Side chain choices for a minibinder against an actinomycete polyketide cyclase/dehydrase

An arginine flanked by acidic residues along one helix face is the landmark of this site on the target, a polyketide cyclase/dehydrase from Actinomycetes. Nearby loops offer proline, tryptophan and aliphatic side chains. All structures and binding effects here come from computation, not from laboratory measurement.

Target sequence: MAIVARTVQAPPDRVFAVLADGWTYSDWVVGTVHIRDVESSWPAPGSKLHHKAGPWPLSLHDSSTVLACTPDRELRLNAGLWPLGEAIVGIRLEPLNGGSATRVVIEEDFEAGPLRWIRNKVNDLILHRRNVETLRRLADIAERNR

Starting 84-residue minibinder: GLSPKQTFFVFIDSFFLFEFIMSGIAYKIRYDNPEEYFDSPEERREFLYEEYHKIYRIAHPIFLILFRKLVKILSKIADELENQ

A model of the two together, with the target as the first chain:
């Protein structure tokens, strides 16, 4: 299980509004280049976000599926990670400063899927840096009109 | 030299780094082209993807050249360690 956290200077409902807009994922998720489609029920459990990930010309046309959603608090996804396959991604929002800020935590679990076979210390570090950058981008979007 | 297994993991690690760098370029392209430059969000999304693709077509062969050089260097180091 890999864990990365960041304090975002925006209330949880503003941060969650970004997560709830599937068309923003190409703007903040490192490695997601293009959003092809978002189901109108996103982010309800079972809803899908269809995206392109990975390098041209072999870009994967993959989807991310919501496994669980607690509005303004948590979103859990089965997400594609090219070339690694799939992972369980949990995003938690913890209110700070009486609700004016949010601690955002990303948890990734590779143990349930094929990704466990190619893990090493070097790519673990790269994946960690990927998630740090993803949180920085999410913060930029969520804080933009605070 | 490097075994096939070692070479595969060198490729995977190098490719992850390359993709991380390319994602930074994609983010800069996005930042430089805000929504007001476009008539619709769909037009913007297609433009951003095309601009990224133009850069990727150049960067990917360069990555492969650098990867092959890295494998040669690591193979020489491995050979030298075996001969000591």
């Amino acid at each position: 299980m890999a864990i990365v956290a960041r304090t975002v200077q925006a209330p949880p409902d503003r941060v969650f509004a970004v997560l709830a807009d599937g068309w923003t994922y190409s703007d903040w998720v490192v490695g997601t280049v293009h959003i092809r489609d978002v189901e109108s029920s996103w982010p309800a459990p079972g809803s899908k976000l269809h995206h392109k990930a990975g390098p041209w010309p072999l870009s994967l046309h993959d989807s991310s599926t919501v496994l669980a959603c607690t509005p303004d608090r948590e979103l859990r996804l089965n997400a594609g990670l090219w070339p690694l396959g799939e992972a369980i991604v949990g995003i938690r929002l913890e209110p700070l400063n009486g609700g004016s800020a949010t601690r955002v935590v990303i948890e990734e679990d590779f143990e349930a899927g094929p990704l466990r076979w190619i893990r090493n210390k070097v790519n673990d570090l790269i994946l960690h840096r990927r998630n740090v950058e993803t949180l920085r981008r999410l913060a930029d979007i969520a804080e933009r009109n605070r | 030299g490097l075994s096939p297994k070692q070479t595969f993991f060198v490729f995977i690690d190098s490719f992850f780094l390359f993709e991380f760098i390319m994602s930074g370029i994609a983010y800069k392209i996005r930042y430089d082209n805000p929504e007001e430059y476009f008539d619709s969000p769909e037009e913007r999304r297609e433009f951003l993807y095309e601009e990224y693709h133009k850069i990727y077509r150049i960067a990917h062969p360069i990555f492969l050249i650098l990867f092959r050089k890295l494998v040669k260097i690591l193979s020489k180091i491995a050979d030298e360690l075996e001969n000591q």

That arginine is target R137. Binder helix 1 runs from target I118 past R137 to D27, while helix 2 lies against target V33, H34, P55 and W56. Each design is compared with the parent, meaning the best design so far. Mutations are always in the binder, and target residues are marked as such.

1. The predicted binding change for F16I+Y49S is a decrease. In the parent, F16 on helix 1 rests against target L84, N123 and I126, and Y49 on helix 2 against target H34 and K52. The variant cannot be placed reliably. Losing aromatic surface may hurt, but neither mutation can be singled out.

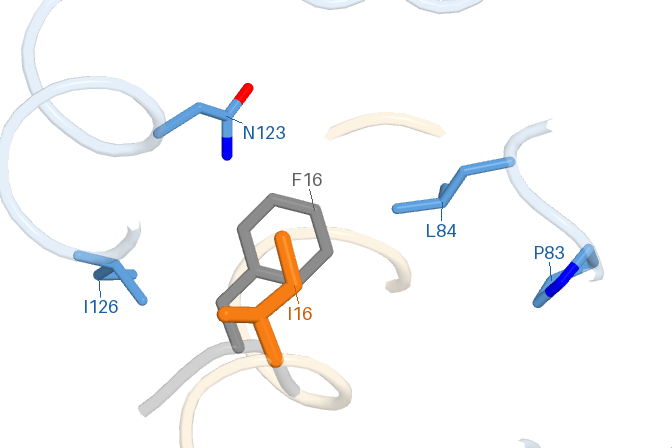
F16I beside target P83, L84, N123 and I126, with the old side chain gray, the new one orange and target residues blue. Only one of the repeated predictions is pictured each time, with dashes for its possible hydrogen bonds; only those that persist from model to model count as bonds in the text.

2. Following G24N, the modelled complex shows improved binding. Glycine on helix 1 only grazes target R137, whereas asparagine hydrogen-bonds to it. An amide oxygen is a good acceptor for arginine, which probably explains the gain. G24N is carried forward.

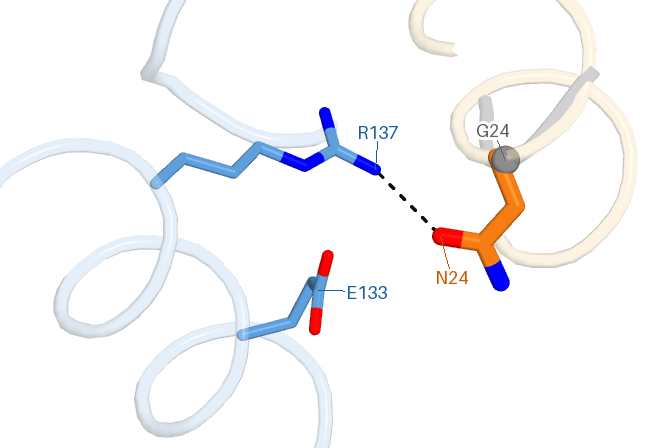
G24N with target E133 and R137.

3. For D13N+I58R, predicted affinity falls sharply relative to the parent. D13 on helix 1 hydrogen-bonds to target N120 and N123, but N13 only brushes that region, and binder F20 loses contact with target R129. Position 58 on helix 2 has no lasting contact either way. The lost carboxylate is the likelier cause, though it is not tested alone.

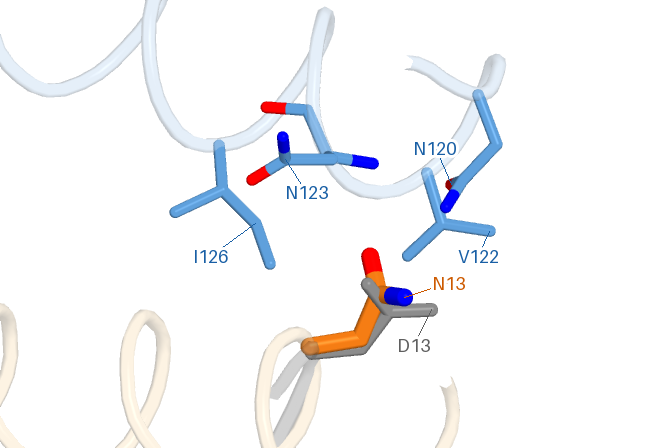
D13N with target N120, V122, N123 and I126.

4. S23W+E46T is one to drop, as it is predicted to bind far worse. S23 on helix 1 hydrogen-bonds to target R137 and the backbone of target G31, while E46 on helix 2 hardly reaches target H34. No dependable bound structure emerges. Tryptophan plausibly overfills a tight polar spot.

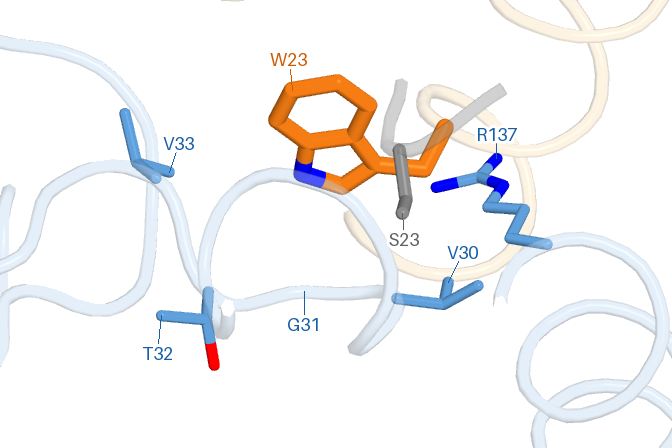
S23W with target V30, G31, V33 and R137.

5. Computed binding under E36N is impaired. This loop position makes no stable target contact before or after, and binder Y49 even gains a hydrogen bond to target K52. The contacts do not explain the loss.

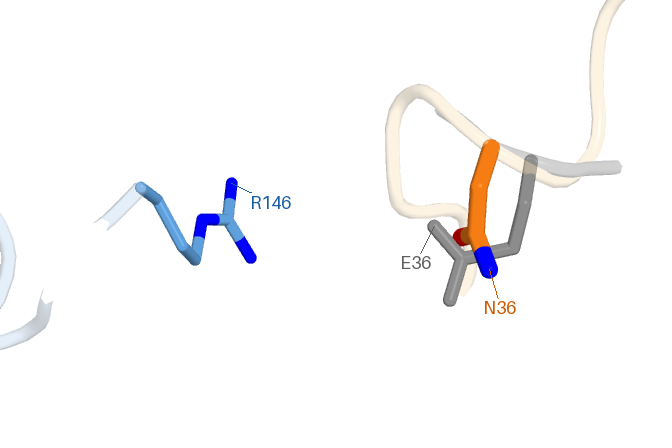
E36N with target R146.

6. The expected binding change for E19Q+R45K is a large decrease. E19 on helix 1 sits at the fringe of target G54, P55 and R130, and R45 on helix 2 lies against target W23. The variant's placement is uncertain. It may miss the acid's attraction to target R130, arginine's flat face against tryptophan, or both.

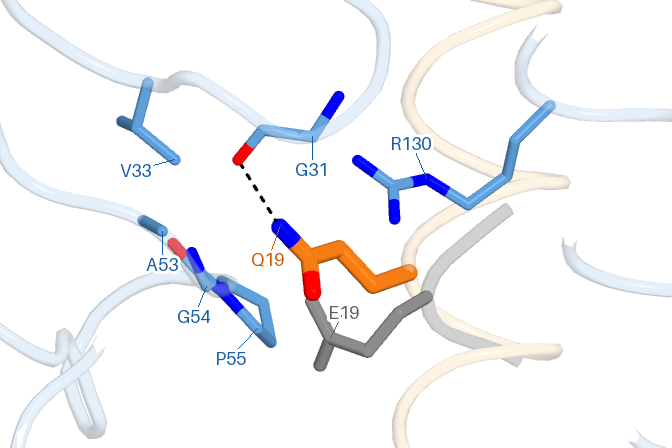
E19Q with target G54, P55 and R130.

7. Following D13N+H53L, the complex shows impaired predicted binding. N13 bonds to the backbone of target N123 but lacks aspartate's bond to target N120. On helix 2, H53 touches and hydrogen-bonds to target W56, whereas leucine settles against target P55. Binder R44 also loses its salt bridge to target D27. Either mutation could be responsible.

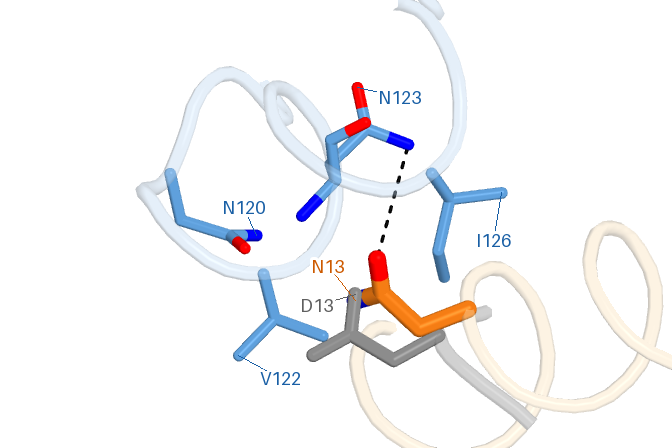
D13N near target N120, V122, N123 and I126.

8. For E19Q+N24S, computed affinity falls steeply. The shorter serine loses N24's hydrogen bond to target R137, and Q19 stays near target G54 and P55 but no longer reaches target R130. Both designs containing E19Q fare badly, suggesting that its charge matters, although each carries another mutation.

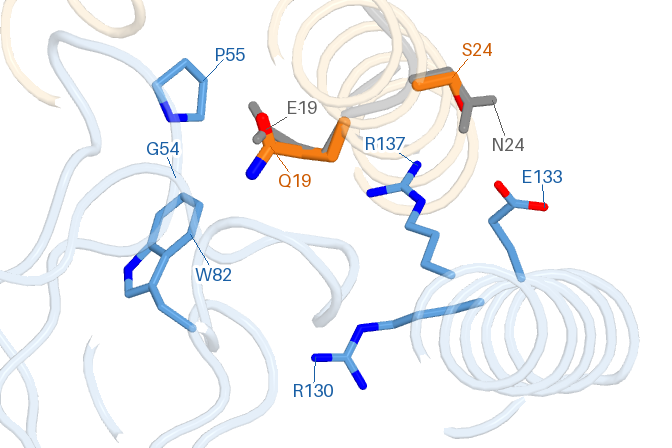
E19Q+N24S with target G54, P55, R130 and R137.

9. F16L+Y52R is a keeper, predicted to bind better, and becomes the parent. L16 nestles against target L84, N123 and L127, and its backbone hydrogen-bonds to target R130. On helix 2, R52 trades tyrosine's contact with target V33 for a salt bridge to target D27, while binder Y56 picks up target V33. Better charge pairing and a good aliphatic fit may both contribute.

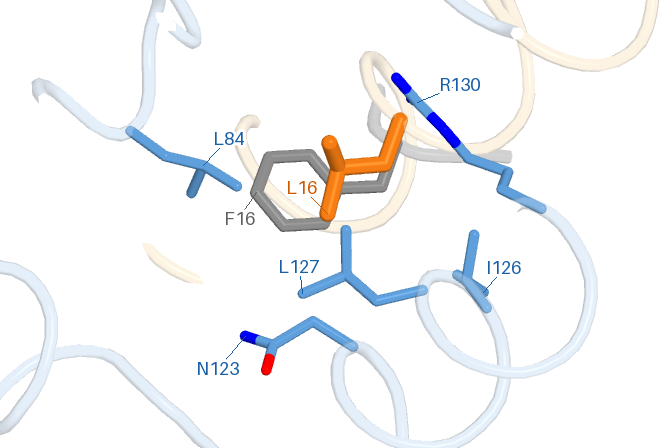
F16L with target L84, N123, L127 and R130.

10. Predicted binding under Y27V+Y31N is severely impaired. Both sit on helix 1. Valine still touches target D27 and R137 but cannot replace tyrosine's hydrogen bond to target D140. Position 31 goes from no stable contact to grazing target R144, a positive charge that binder R30 now also approaches. The missing hydroxyl at 27 is a reasonable suspect.

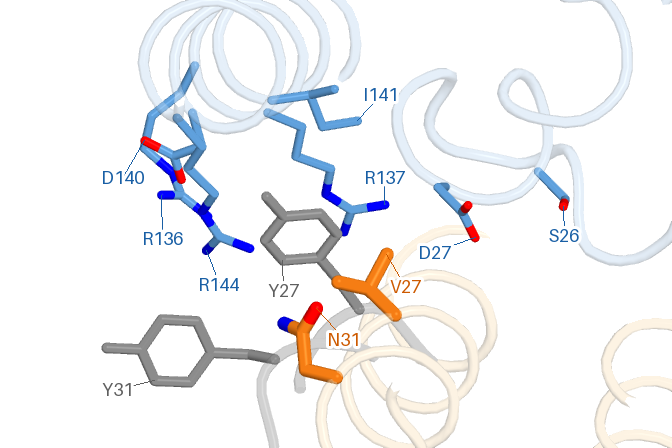
Y27V+Y31N with target D27, R137, D140 and R144.

11. The modelled binding change for N24Y+H60I is a large decrease. This removes the amide that bonds to target R137, along with a helix 2 histidine that rests on target P55 and W56 and bonds to the latter's backbone. Without a trustworthy pose for the variant, blaming those lost bonds remains an inference.

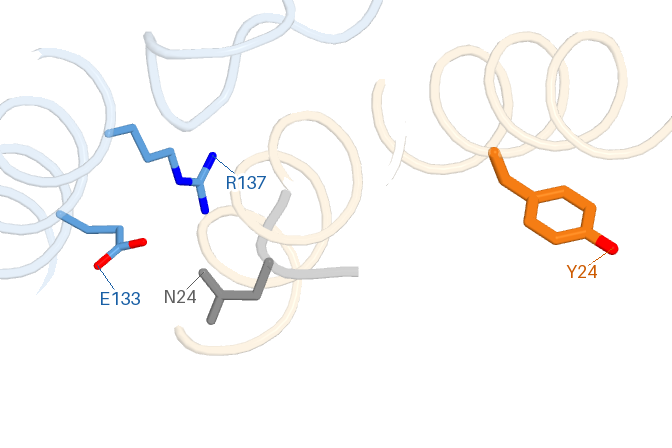
N24Y, laid onto the parent's pose, with target E133 and R137.

12. Following D13T+Y56M, the computed complex shows much weaker binding. Threonine keeps a hydrogen bond to target N123 but loses target N120 and V122. On helix 2, Y56 sits firmly against target V33, whereas methionine only skims target V33 and P55. Both patches appear to loosen, so the blame may be shared.

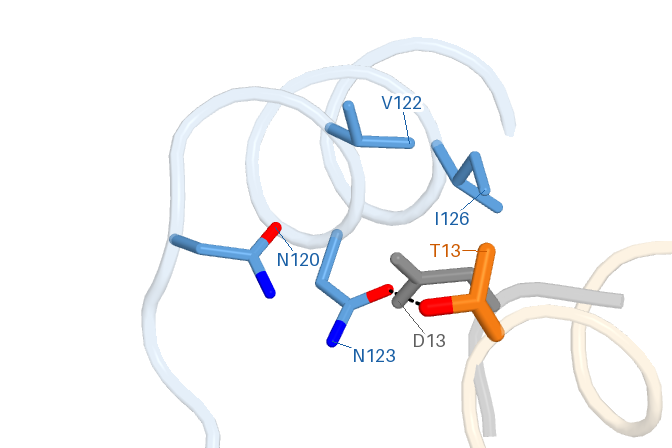
D13T with target N120, V122, N123 and I126.

13. For F9I+Y31Q, predicted affinity rises, and both mutations are carried forward. Early in helix 1, I9 leans on target I118 as phenylalanine does. Q31 comes just within reach of target D140, where Y31 has no steady partner, and binder Y49 gains a hydrogen bond to target K52. That bond also appears in design 5, so these small changes do not clearly explain the gain.

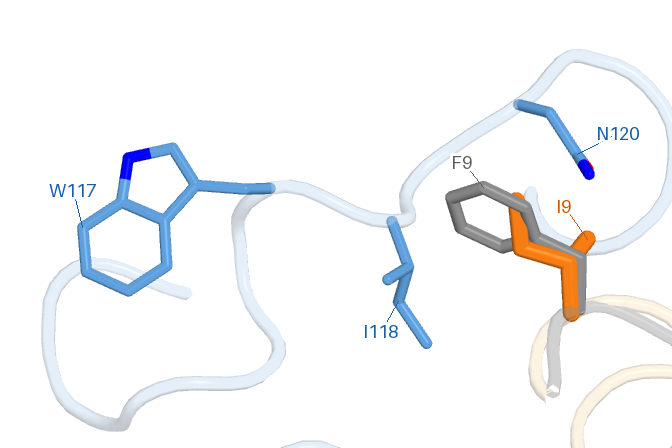
F9I with target W117, I118 and N120.

14. I9Y+Y27Q is one to drop, with weaker binding expected. Y9 keeps the contact with target I118 and adds a hydrogen bond to the backbone of target W117. Q27 retains target R137 but loses target D27 and D140, and binder R30 loses its salt bridge to target D27. As in design 10, giving up Y27 seems costly.

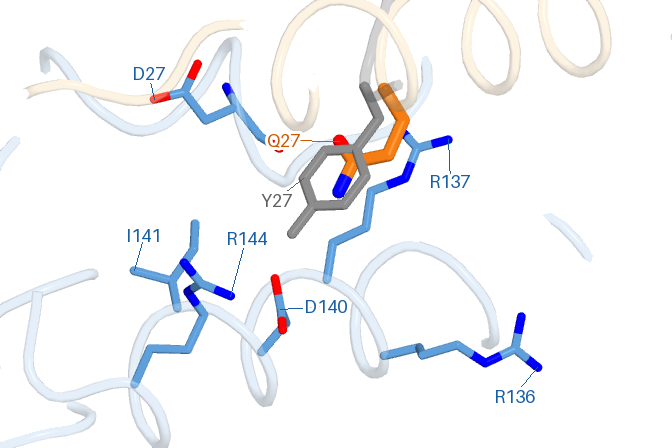
Y27Q with target D27, R137 and D140.

15. Modelled binding under F11L is essentially preserved. Neither side chain at this helix 1 position keeps contact with the target, which fits a neutral result. The parent retains F11.

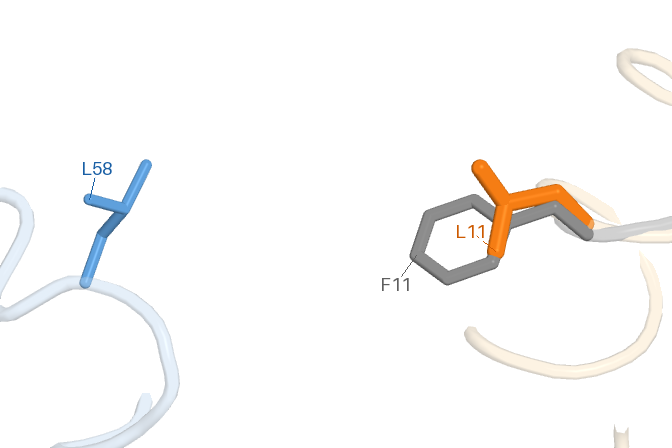
F11L with target L58.

16. The predicted binding change for Q31N+E36R is a decrease. N31 grazes target D140, as Q31 does, and also target R144, while loop position 36 still has no steady partner. The contacts offer little explanation. Both replacements of E36 accompany losses, so its charge may help at a distance against this arginine-rich site.

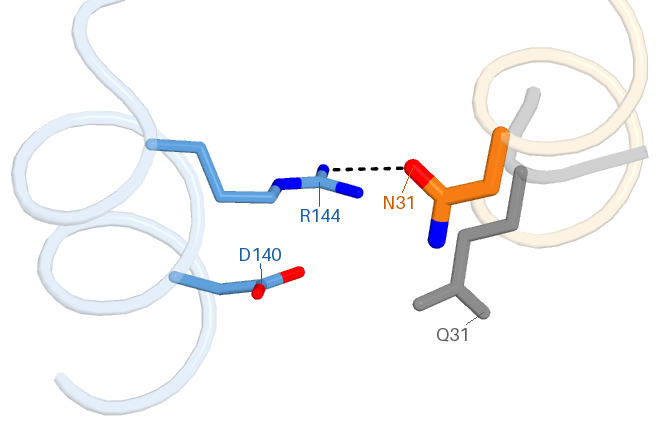
Q31N with target D140 and R144.

The best overall is design 13, which carries F9I+F16L+G24N+Y31Q+Y52R. It is predicted to bind far better than the start, with a confidently modelled interface.

Final sequence: GLSPKQTFIVFIDSFLLFEFIMSNIAYKIRQDNPEEYFDSPEERREFLYEERHKIYRIAHPIFLILFRKLVKILSKIADELENQ

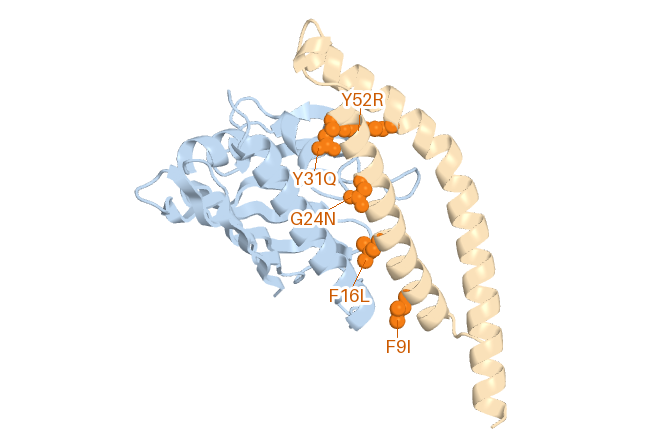
The whole final complex, with the target pale blue, the binder pale orange and side chains that differ from the start as orange spheres.

So what does this target want? Around target R137, the predictions favor hydrogen-bonding side chains of the right size: a small serine at 23, asparagine at 24, and tyrosine at 27 to reach target D140. N24 is the only gain tied to a single mutation. They also favor aspartate at 13 for target N120 and N123, and arginines at 30 and 52 for target D27.

The modelled nonpolar contacts come from F8, I9 and I12 on target I118, F15 on target P55 and P83, L16 on target L84 and L127, and F20 on target V30 and R130. Positions 9 and 16 do not appear to need rings. Helix 2 adds R45, Y49, Y56 and H60, against target W23, H34, V33 and P55 respectively.

The predictions argue against bulky aromatics at 23 or 24, replacing Y27, swapping H53 or H60 for aliphatic residues, and removing the acids at 13, 19 or 36. Apart from E36, those cautions rest on paired mutations, so treat each as provisional.